User: The target is a cyclic nucleotide-binding domain-containing protein from an Elusimicrobiota bacterium, possibly a single domain of it: MPFDDTLFIKRNVDILSFFTEGQIRAITQDADRQVFNKGQTVVFRGEINSNFNILKSGRAEVSVKSGGDTVILSTLGPGDFFGEMSLLESTPANATIRAVEDDTVVLMIPLDTFRAFLRQHPSLELALREKMAERRRQNAAATARAKPGASPAGQP

The starting design is a 64-residue minibinder: MTEADRVIRAAEELIESMPDRLGTPEFDRDKNRVLDALEELDDADKQRFYQAAAEALERRYRRR

Structure prediction before any mutation:
Amino acid sequence: MPFDDTLFIKRNVDILSFFTEGQIRAITQDADRQVFNKGQTVVFRGEINSNFNILKSGRAEVSVKSGGDTVILSTLGPGDFFGEMSLLESTPANATIRAVEDDTVVLMIPLDTFRAFLRQHPSLELALREKMAERRRQNAAATARAKPGASPAGQP
Amino acid sequence: MTEADRVIRAAEELIESMPDRLGTPEFDRDKNRVLDALEELDDADKQRFYQAAAEALERRYRRR
Repeated sequence: MPFDDTLFIKRNVDILSFFTEGQIRAITQDADRQVFNKGQTVVFRGEINSNFNILKSGRAEVSVKSGGDTVILSTLGPGDFFGEMSLLESTPANATIRAVEDDTVVLMIPLDTFRAFLRQHPSLELALREKMAERRRQNAAATARAKPGASPAGQP
Repeated sequence: MTEADRVIRAAEELIESMPDRLGTPEFDRDKNRVLDALEELDDADKQRFYQAAAEALERRYRRR
């Protein structure tokens, strides 16, 4: 039985806040909770991700390797989600997610469960696609900033 | 104008503002005030709230 994950989601995951507790329970009833300690990887880049993931507590960093260097794309806190690109486009994880605090808790909702929910709520799918597009722009900007010493004329 | 009507209108305005205000401290504070007020409404008015919110999401995020 999930703890108070339904209430956590309603209060903290903004795109879900205006759904009923019963509607949110439809996605949390199948969720798994996993606990990570500082330095542990939640999802490796290139891994097949089977879940829509919500950070319930703790903190995580989103990163990629570029030119041999680790580039931090963003930081995730409670109420943030990840895995929306796997959800919407059925692609492997495009970044590594690593816990940066002990006792980092992730709610993992199976993709098939969340897709069934999206089919019942088409406006939510559109909101997620808007968020995904925004994140892609932010990630591209972060990667561009992380190429110190690169010649503008010599880079692709 | 009833308390339920005020809460519903506040939710509609929040939903319309989401693309610009999502993640800001002001949005989070306003959202939680609305959710707190929602808990105080009776079941009929809660149902009205959720119907109005669903319609506002459809208007804001309907296919383009």

Where do they meet?

Expert: Every structure and effect on binding described here is a computational prediction, not a measurement. The binder has three helices. Its Ala11, Leu14, Ile15, Phe49 and Tyr50 gather around target Phe18, and Tyr50 also hydrogen-bonds to target Lys10. In the binder's second helix, Lys31 and Asp36 form salt bridges with target Asp14 and Arg11, respectively. In its third, Arg60 pairs with target Glu130, while Tyr61 lies against target Ser123, Leu126 and Ala127.

Each variant is compared with the parent sequence, meaning the best design so far.

User: What happens with leucine in place of Ala53, in the binder's third helix?

Expert: It is a predicted loss, so the parent sequence stays. Ala53 only grazes target Phe18, whereas leucine rests against the ring, and the binder sits differently on the target. The larger side chain may not fit without displacing its surroundings.

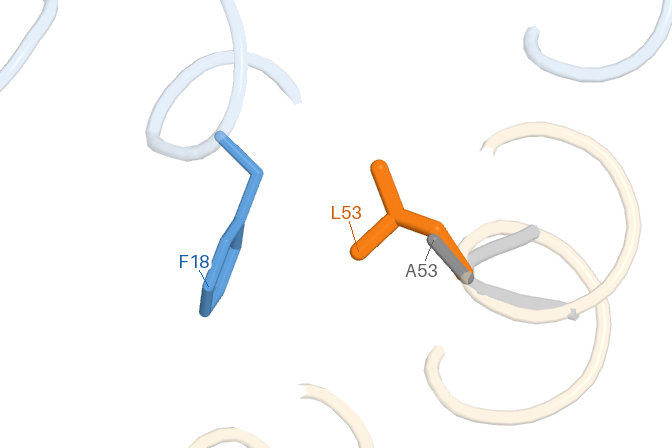
Leucine (orange) in place of Ala53 (gray) beside target Phe18 (blue), with the old binder laid onto the new pose. In every panel, a dashed line is a polar contact in that particular model; some don't hold up in repeat predictions, and the text doesn't count them.

User: What about proline in place of Glu58 and tyrosine in place of Arg62, in the same helix?

Expert: This variant is a far poorer predicted binder and is dropped. Glu58 and Arg62 lightly touch target Ser123 and Leu126, respectively, but the variant cannot be placed reliably on the target. Proline tends to break helices, a plausible cause, though the replacements are not separated.

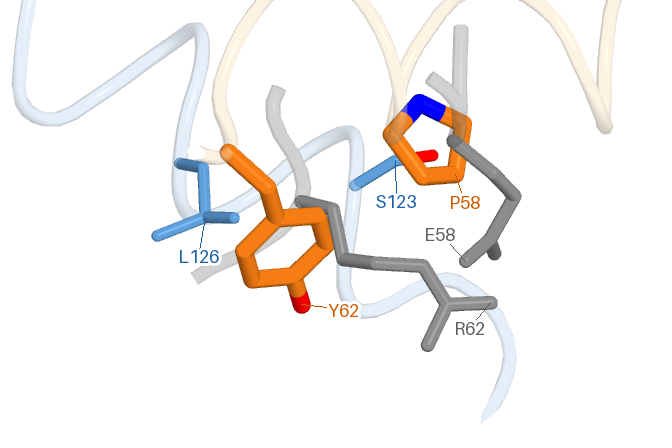
Proline in place of Glu58 and tyrosine in place of Arg62, with target Ser123 and Leu126.

User: And aspartate in place of Glu58?

Expert: That gives a predicted gain and becomes the parent sequence. Both acids only brush target Ser123, but binder Arg62 now settles against target Pro122 and Ser123. The shorter side chain may let this end of the helix sit closer while keeping its charge.

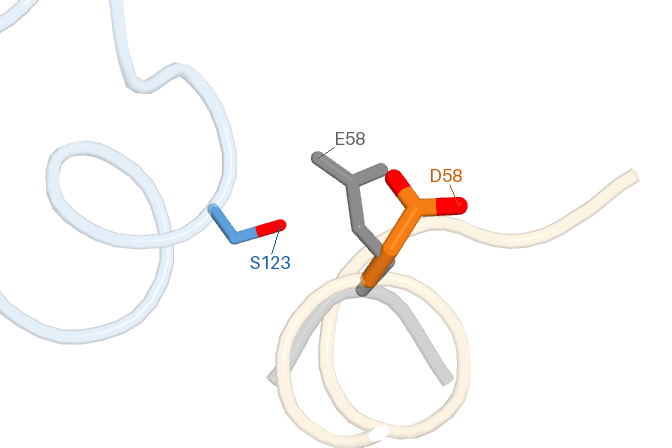
Aspartate in place of Glu58, near target Ser123.

User: How about lysine in place of Pro19, tyrosine in place of Phe27, valine in place of Phe49 and phenylalanine in place of Arg62, spread over all three helices?

Expert: Together they are a predicted loss, and none is kept. Binder positions 19 and 27 loosen their contact with target Glu130 and Asp14, respectively, position 49 leaves target Phe18, and Tyr61 leaves target Ser123. Phe62 adds target Leu126 to arginine's contacts, and binder Val34, Leu35 and Ala53 reach target Phe18, apparently without compensating. No single replacement can be blamed.

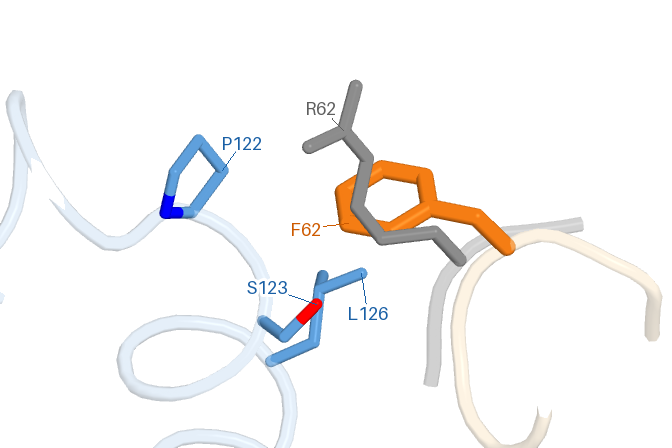
Phenylalanine in place of Arg62, with target Pro122, Ser123 and Leu126.

User: What does valine in place of Ile15 do in the first helix?

Expert: It makes a poorer predicted binder, so isoleucine stays. Either side chain meets target Phe18, but binder Pro19 and Arg60 lose their contacts with target Glu130, while Ala53 gains target Phe18 and Leu57 target Ser123. Removing one carbon may shift the binder enough to cost a distant salt bridge.

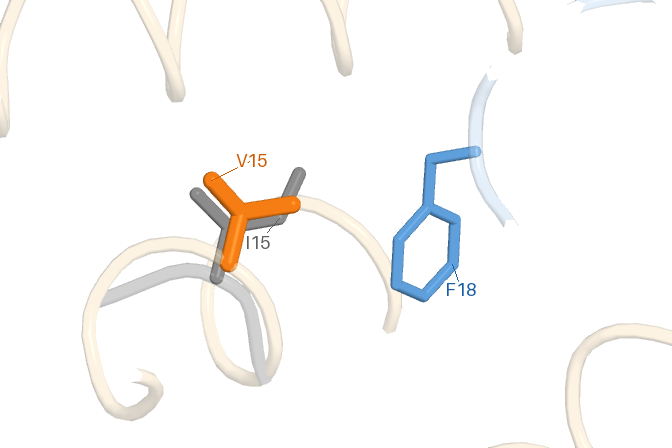
Valine in place of Ile15, beside target Phe18.

User: And valine in place of Pro19 in the first helix, with alanine in place of Asn32 in the second?

Expert: The pair is a predicted loss and is set aside. Valine lies against target Glu130 as proline does, and alanine skims target Arg11 as asparagine does. Binder Arg62 loses target Pro122 and Ser123, which may matter, but the local contacts do not explain the result.

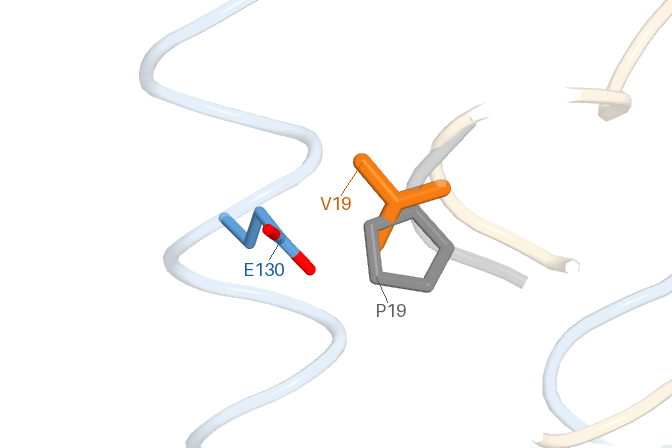
Valine in place of Pro19, beside target Glu130.

User: What about glutamate in place of Arg62, near the binder's end?

Expert: The variant is a poorer predicted binder, and arginine remains. Arginine rests on target Pro122 and Ser123, while glutamate finds no lasting contact. Since those target residues are uncharged, arginine's length may matter as much as its charge.

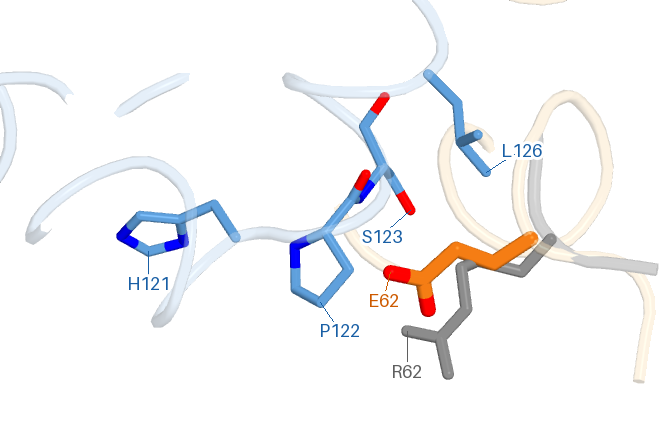
Glutamate in place of Arg62, with target His121, Pro122, Ser123 and Leu126.

User: How do tyrosine in place of Met18 and phenylalanine in place of Tyr61 fare, in the first and third helices?

Expert: They make a better predicted binder, and both enter the parent sequence. Met18 grazes target Ile15, and tyrosine extends that light contact to target Asp14 and Phe18. Phe61 keeps target Ser123, Leu126 and Ala127 and adds Glu130. Binder Lys31, Val34 and Leu35 also close around target Phe18. Broader packing may explain the result, but neither replacement earns the credit alone.

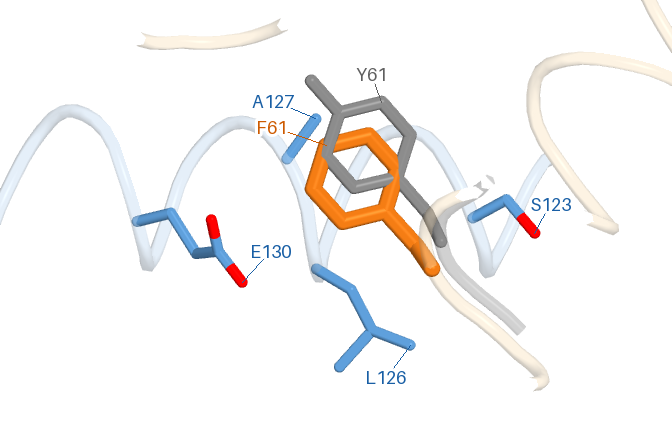
Phenylalanine in place of Tyr61, with target Ser123, Leu126, Ala127 and Glu130.

User: And histidine in place of Leu38, in the second helix?

Expert: Predicted binding is about the same, so leucine stays. Both residues sit at the fringe of target Lys10. Binder Val34, Leu35 and Glu39 lose contacts with target Phe18, Lys10 and Arg11, respectively, which suggests that those interactions are dispensable here.

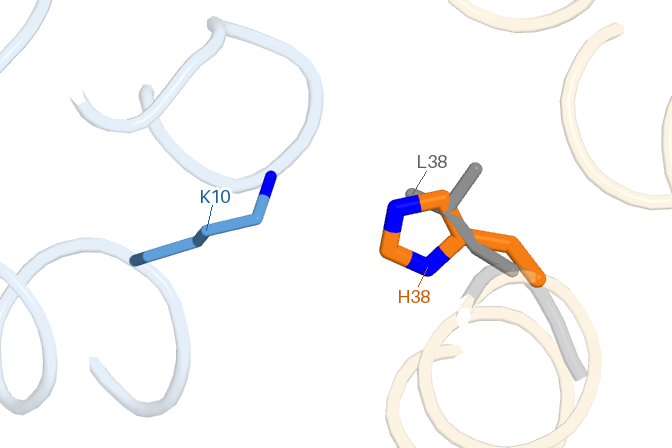
Histidine in place of Leu38, near target Lys10.

User: What happens with phenylalanine in place of Leu57, in the third helix?

Expert: A predicted loss follows, and the parent sequence stands. The ring keeps leucine's contacts with target Ser123 and Leu124 and reaches Ala127. However, binder Gly23 loses its backbone hydrogen bond to target Asp14, and binder Lys31 leaves target Phe18. The added bulk may disturb the fit elsewhere.

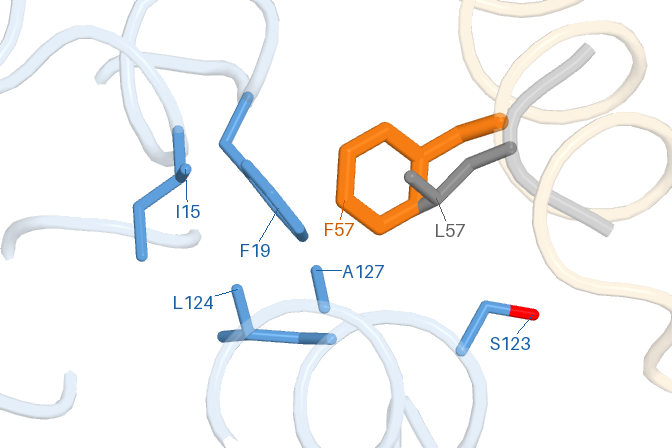
Phenylalanine in place of Leu57, among target Ile15, Phe19, Ser123, Leu124 and Ala127.

User: And threonine in place of Leu57?

Expert: This is a large predicted loss, so leucine is retained. Threonine keeps target Ser123 but loses Leu124. It is shorter, more polar and less suited to a helix. Taken with phenylalanine, it suggests that this position needs a medium-sized hydrophobic side chain.

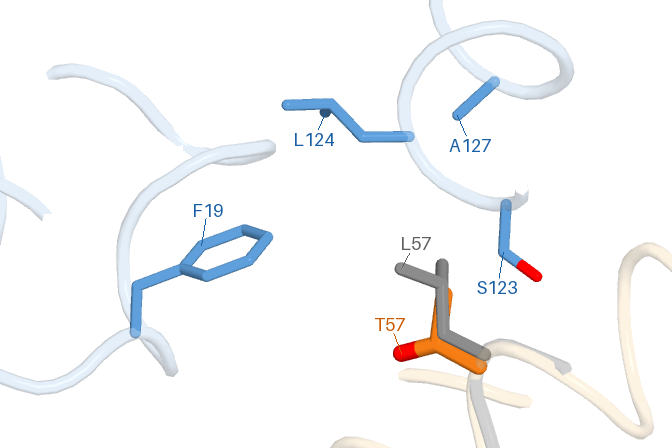
Threonine in place of Leu57, among target Phe19, Ser123, Leu124 and Ala127.

User: Around the loop between the first two helices, what about valine in place of Pro19, glycine in place of Leu22, arginine in place of Asp28 and glutamate in place of Asp30?

Expert: The variant is a better predicted binder, and all four are carried forward. Binder Asp28 sits near the similarly charged target Asp14. Arginine forms a salt bridge there instead and hydrogen-bonds to the backbone of target Asn12 and Pro78.

Gly22 gives up leucine's packing against target Asp14, but its backbone hydrogen-bonds to target Lys131, as does that of Val19. Valine also keeps proline's contact with target Glu130 and adds Glu134. Position 30 has no stable contact either way. Binder Tyr18 settles onto target Asp14, Ile15 and Lys131, while binder Lys31, Val34 and Leu35 leave target Phe18.

Turning repulsion into attraction is a plausible reason, but it is not isolated. Val19 also appears in an earlier predicted loss, so its own contribution is unclear.

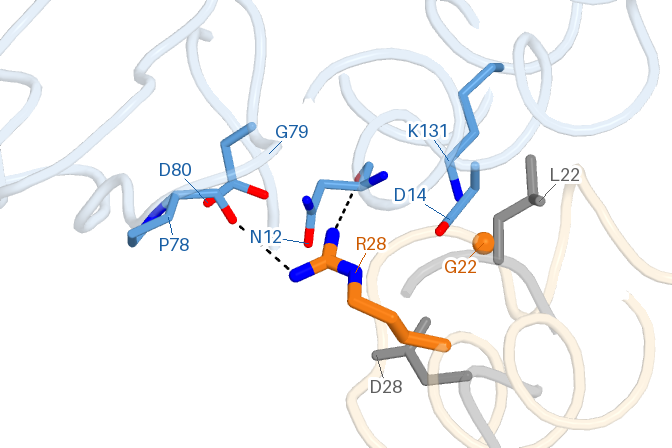
Arginine in place of Asp28 and glycine in place of Leu22, with target Asn12, Asp14, Pro78 and Lys131.

User: What does methionine in place of Asp20 do, at the end of the first helix?

Expert: It leaves predicted binding essentially unchanged and is not adopted. Methionine lies against target Glu134, removing a close approach of two acids, but binder Arg28 loses its hydrogen bond to the backbone of target Asn12. The effects may cancel.

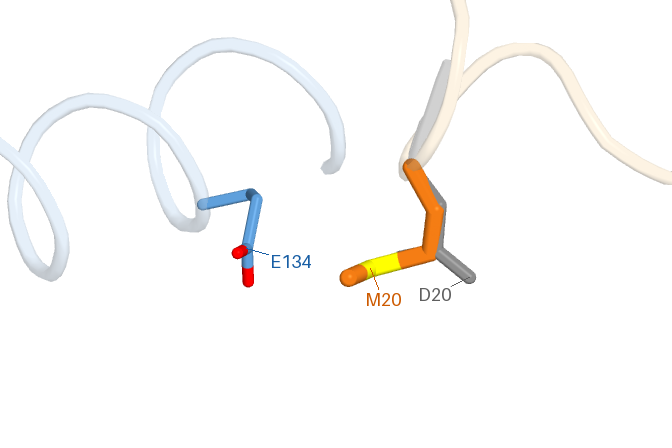
Methionine in place of Asp20, beside target Glu134.

User: And tyrosine in place of Phe61, restoring the starting residue?

Expert: The prediction is about level, so phenylalanine stays. Both rings cover target Leu126, Ala127 and Glu130, and binder Val19 gains packing against target Lys131. The hydroxyl seems unimportant here. That hints that Tyr18 matters more in the earlier pair, although the surrounding sequence now differs.

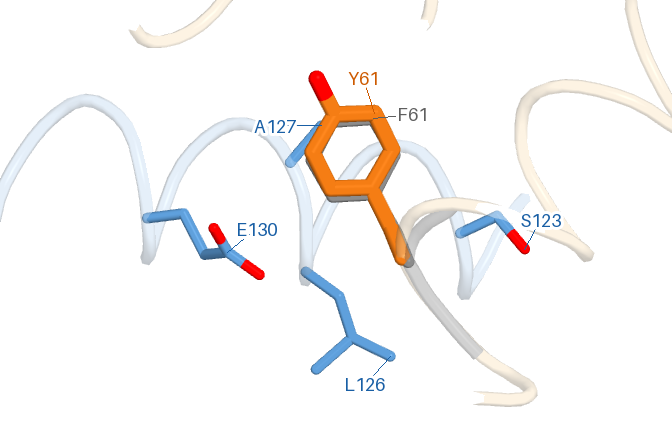
Tyrosine in place of Phe61, with target Ser123, Leu126, Ala127 and Glu130.

User: How about isoleucine in place of Asp20, serine in place of Gly23 in the loop, glutamate in place of Asp36 and tyrosine in place of Arg62?

Expert: They make a far poorer predicted binder and are discarded. Position 20 leaves target Glu134, position 36 loses its salt bridge to target Arg11, and position 62 keeps target Pro122 but loses Ser123 and Leu126. Ser23 hydrogen-bonds to target Asp14, as glycine's backbone does. Binder Leu57 gains target Ser123, but Ala11 loses target Phe18 and Tyr18 loses packing against target Asp14 and Lys131. Several of these changes could contribute.

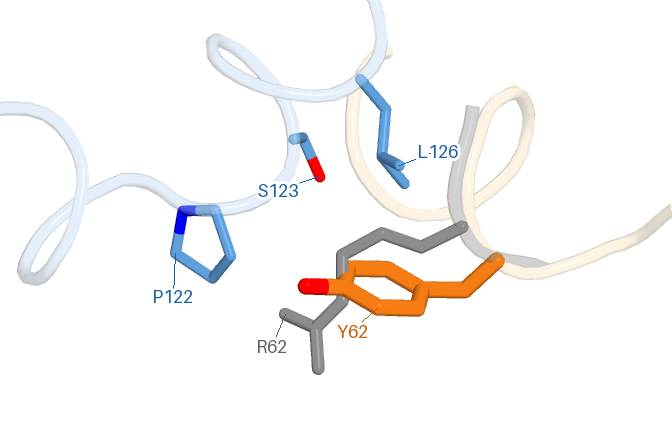
Tyrosine in place of Arg62, with target Pro122, Ser123 and Leu126.

User: In the second and third helices, what about leucine in place of Phe27, lysine in place of Arg28, leucine in place of Asp36 and phenylalanine in place of Tyr50?

Expert: The predicted loss is large, and the parent sequence is kept. There, Phe27 and Arg28 engage target Asp14, Asp36 pairs with target Arg11, and Tyr50 hydrogen-bonds to target Lys10 while covering target Phe18, Phe19 and Thr20. The variant's placement is too uncertain to assign contacts. Leu36 lacks the charge and Phe50 the hydroxyl, so several polar anchors may fail together.

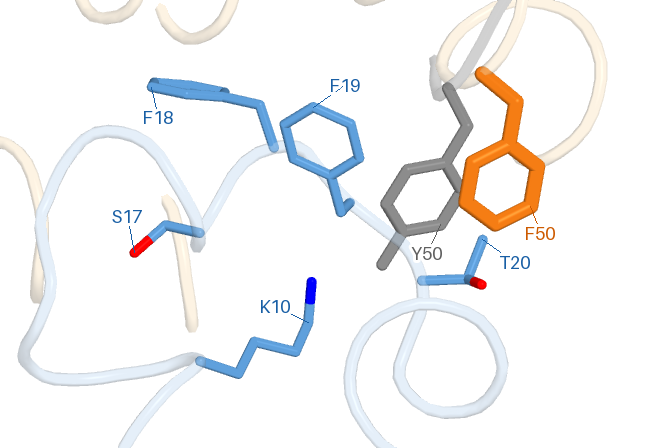
Phenylalanine in place of Tyr50, with the variant laid onto the earlier pose, beside target Lys10, Ser17, Phe18, Phe19 and Thr20.

User: And tryptophan in place of Ala53 with tyrosine in place of Arg60, both in the third helix?

Expert: That is a predicted loss, and neither is kept. Tryptophan meets target Phe18, as alanine now does, while Tyr60 loses arginine's salt bridge to target Glu130 and finds no steady partner. Binder Ile15 leaves target Phe18 and Leu35 leaves target Ser17, although binder Arg28 and Lys31 gain contacts. Crowding at position 53 would agree with the leucine variant, but the missing salt bridge could also be responsible.

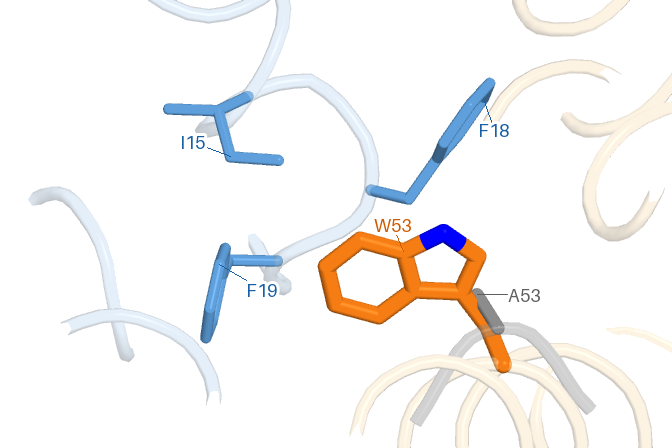
Tryptophan in place of Ala53, with target Ile15, Phe18 and Phe19.

User: Which design is best overall?

Expert: The current parent sequence, a far better predicted binder than the start, with a confidently modelled interface. It carries Tyr18, Val19, Gly22, Arg28, Glu30, Asp58 and Phe61: MTEADRVIRAAEELIESYVDRGGTPEFRREKNRVLDALEELDDADKQRFYQAAAEALDRRFRRR

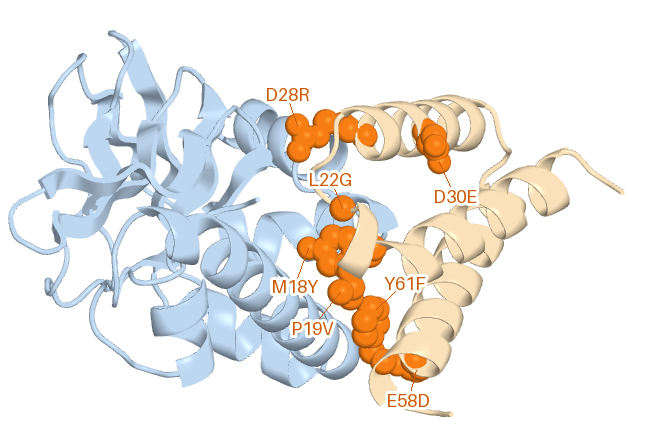
The final complex, with the target pale blue, the binder pale orange and side chains that differ from the start as orange spheres.

User: What does this target want from a binder?

Expert: The predictions favor a closely fitted hydrophobic center. Binder Ala11, Leu14, Ile15, Tyr50 and Ala53 surround target Phe18, with binder Leu57 against target Ile15 and Phe19. Size appears to matter: isoleucine over valine at binder position 15, a small residue at 53 and leucine at 57.

Around that center, they favor complementary polar groups. Binder Arg28 and Lys31 face target Asp14, Asp36 faces target Arg11, Arg60 faces target Glu130, and Tyr50 hydrogen-bonds to target Lys10. The binder's backbone in and beside the loop engages target Asp14 and Lys131, with Tyr18 packed alongside. These preferences rest on modelled contacts and combined replacements, so they are less certain.

Along the target helix beginning at Pro122, the predictions favor a short aspartate at binder position 58, phenylalanine or tyrosine at 61, and arginine at 62. They argue against extra bulk at 53 or 57, threonine at 57, glutamate at 62 and, more tentatively, proline within the third helix or removal of the salt bridges.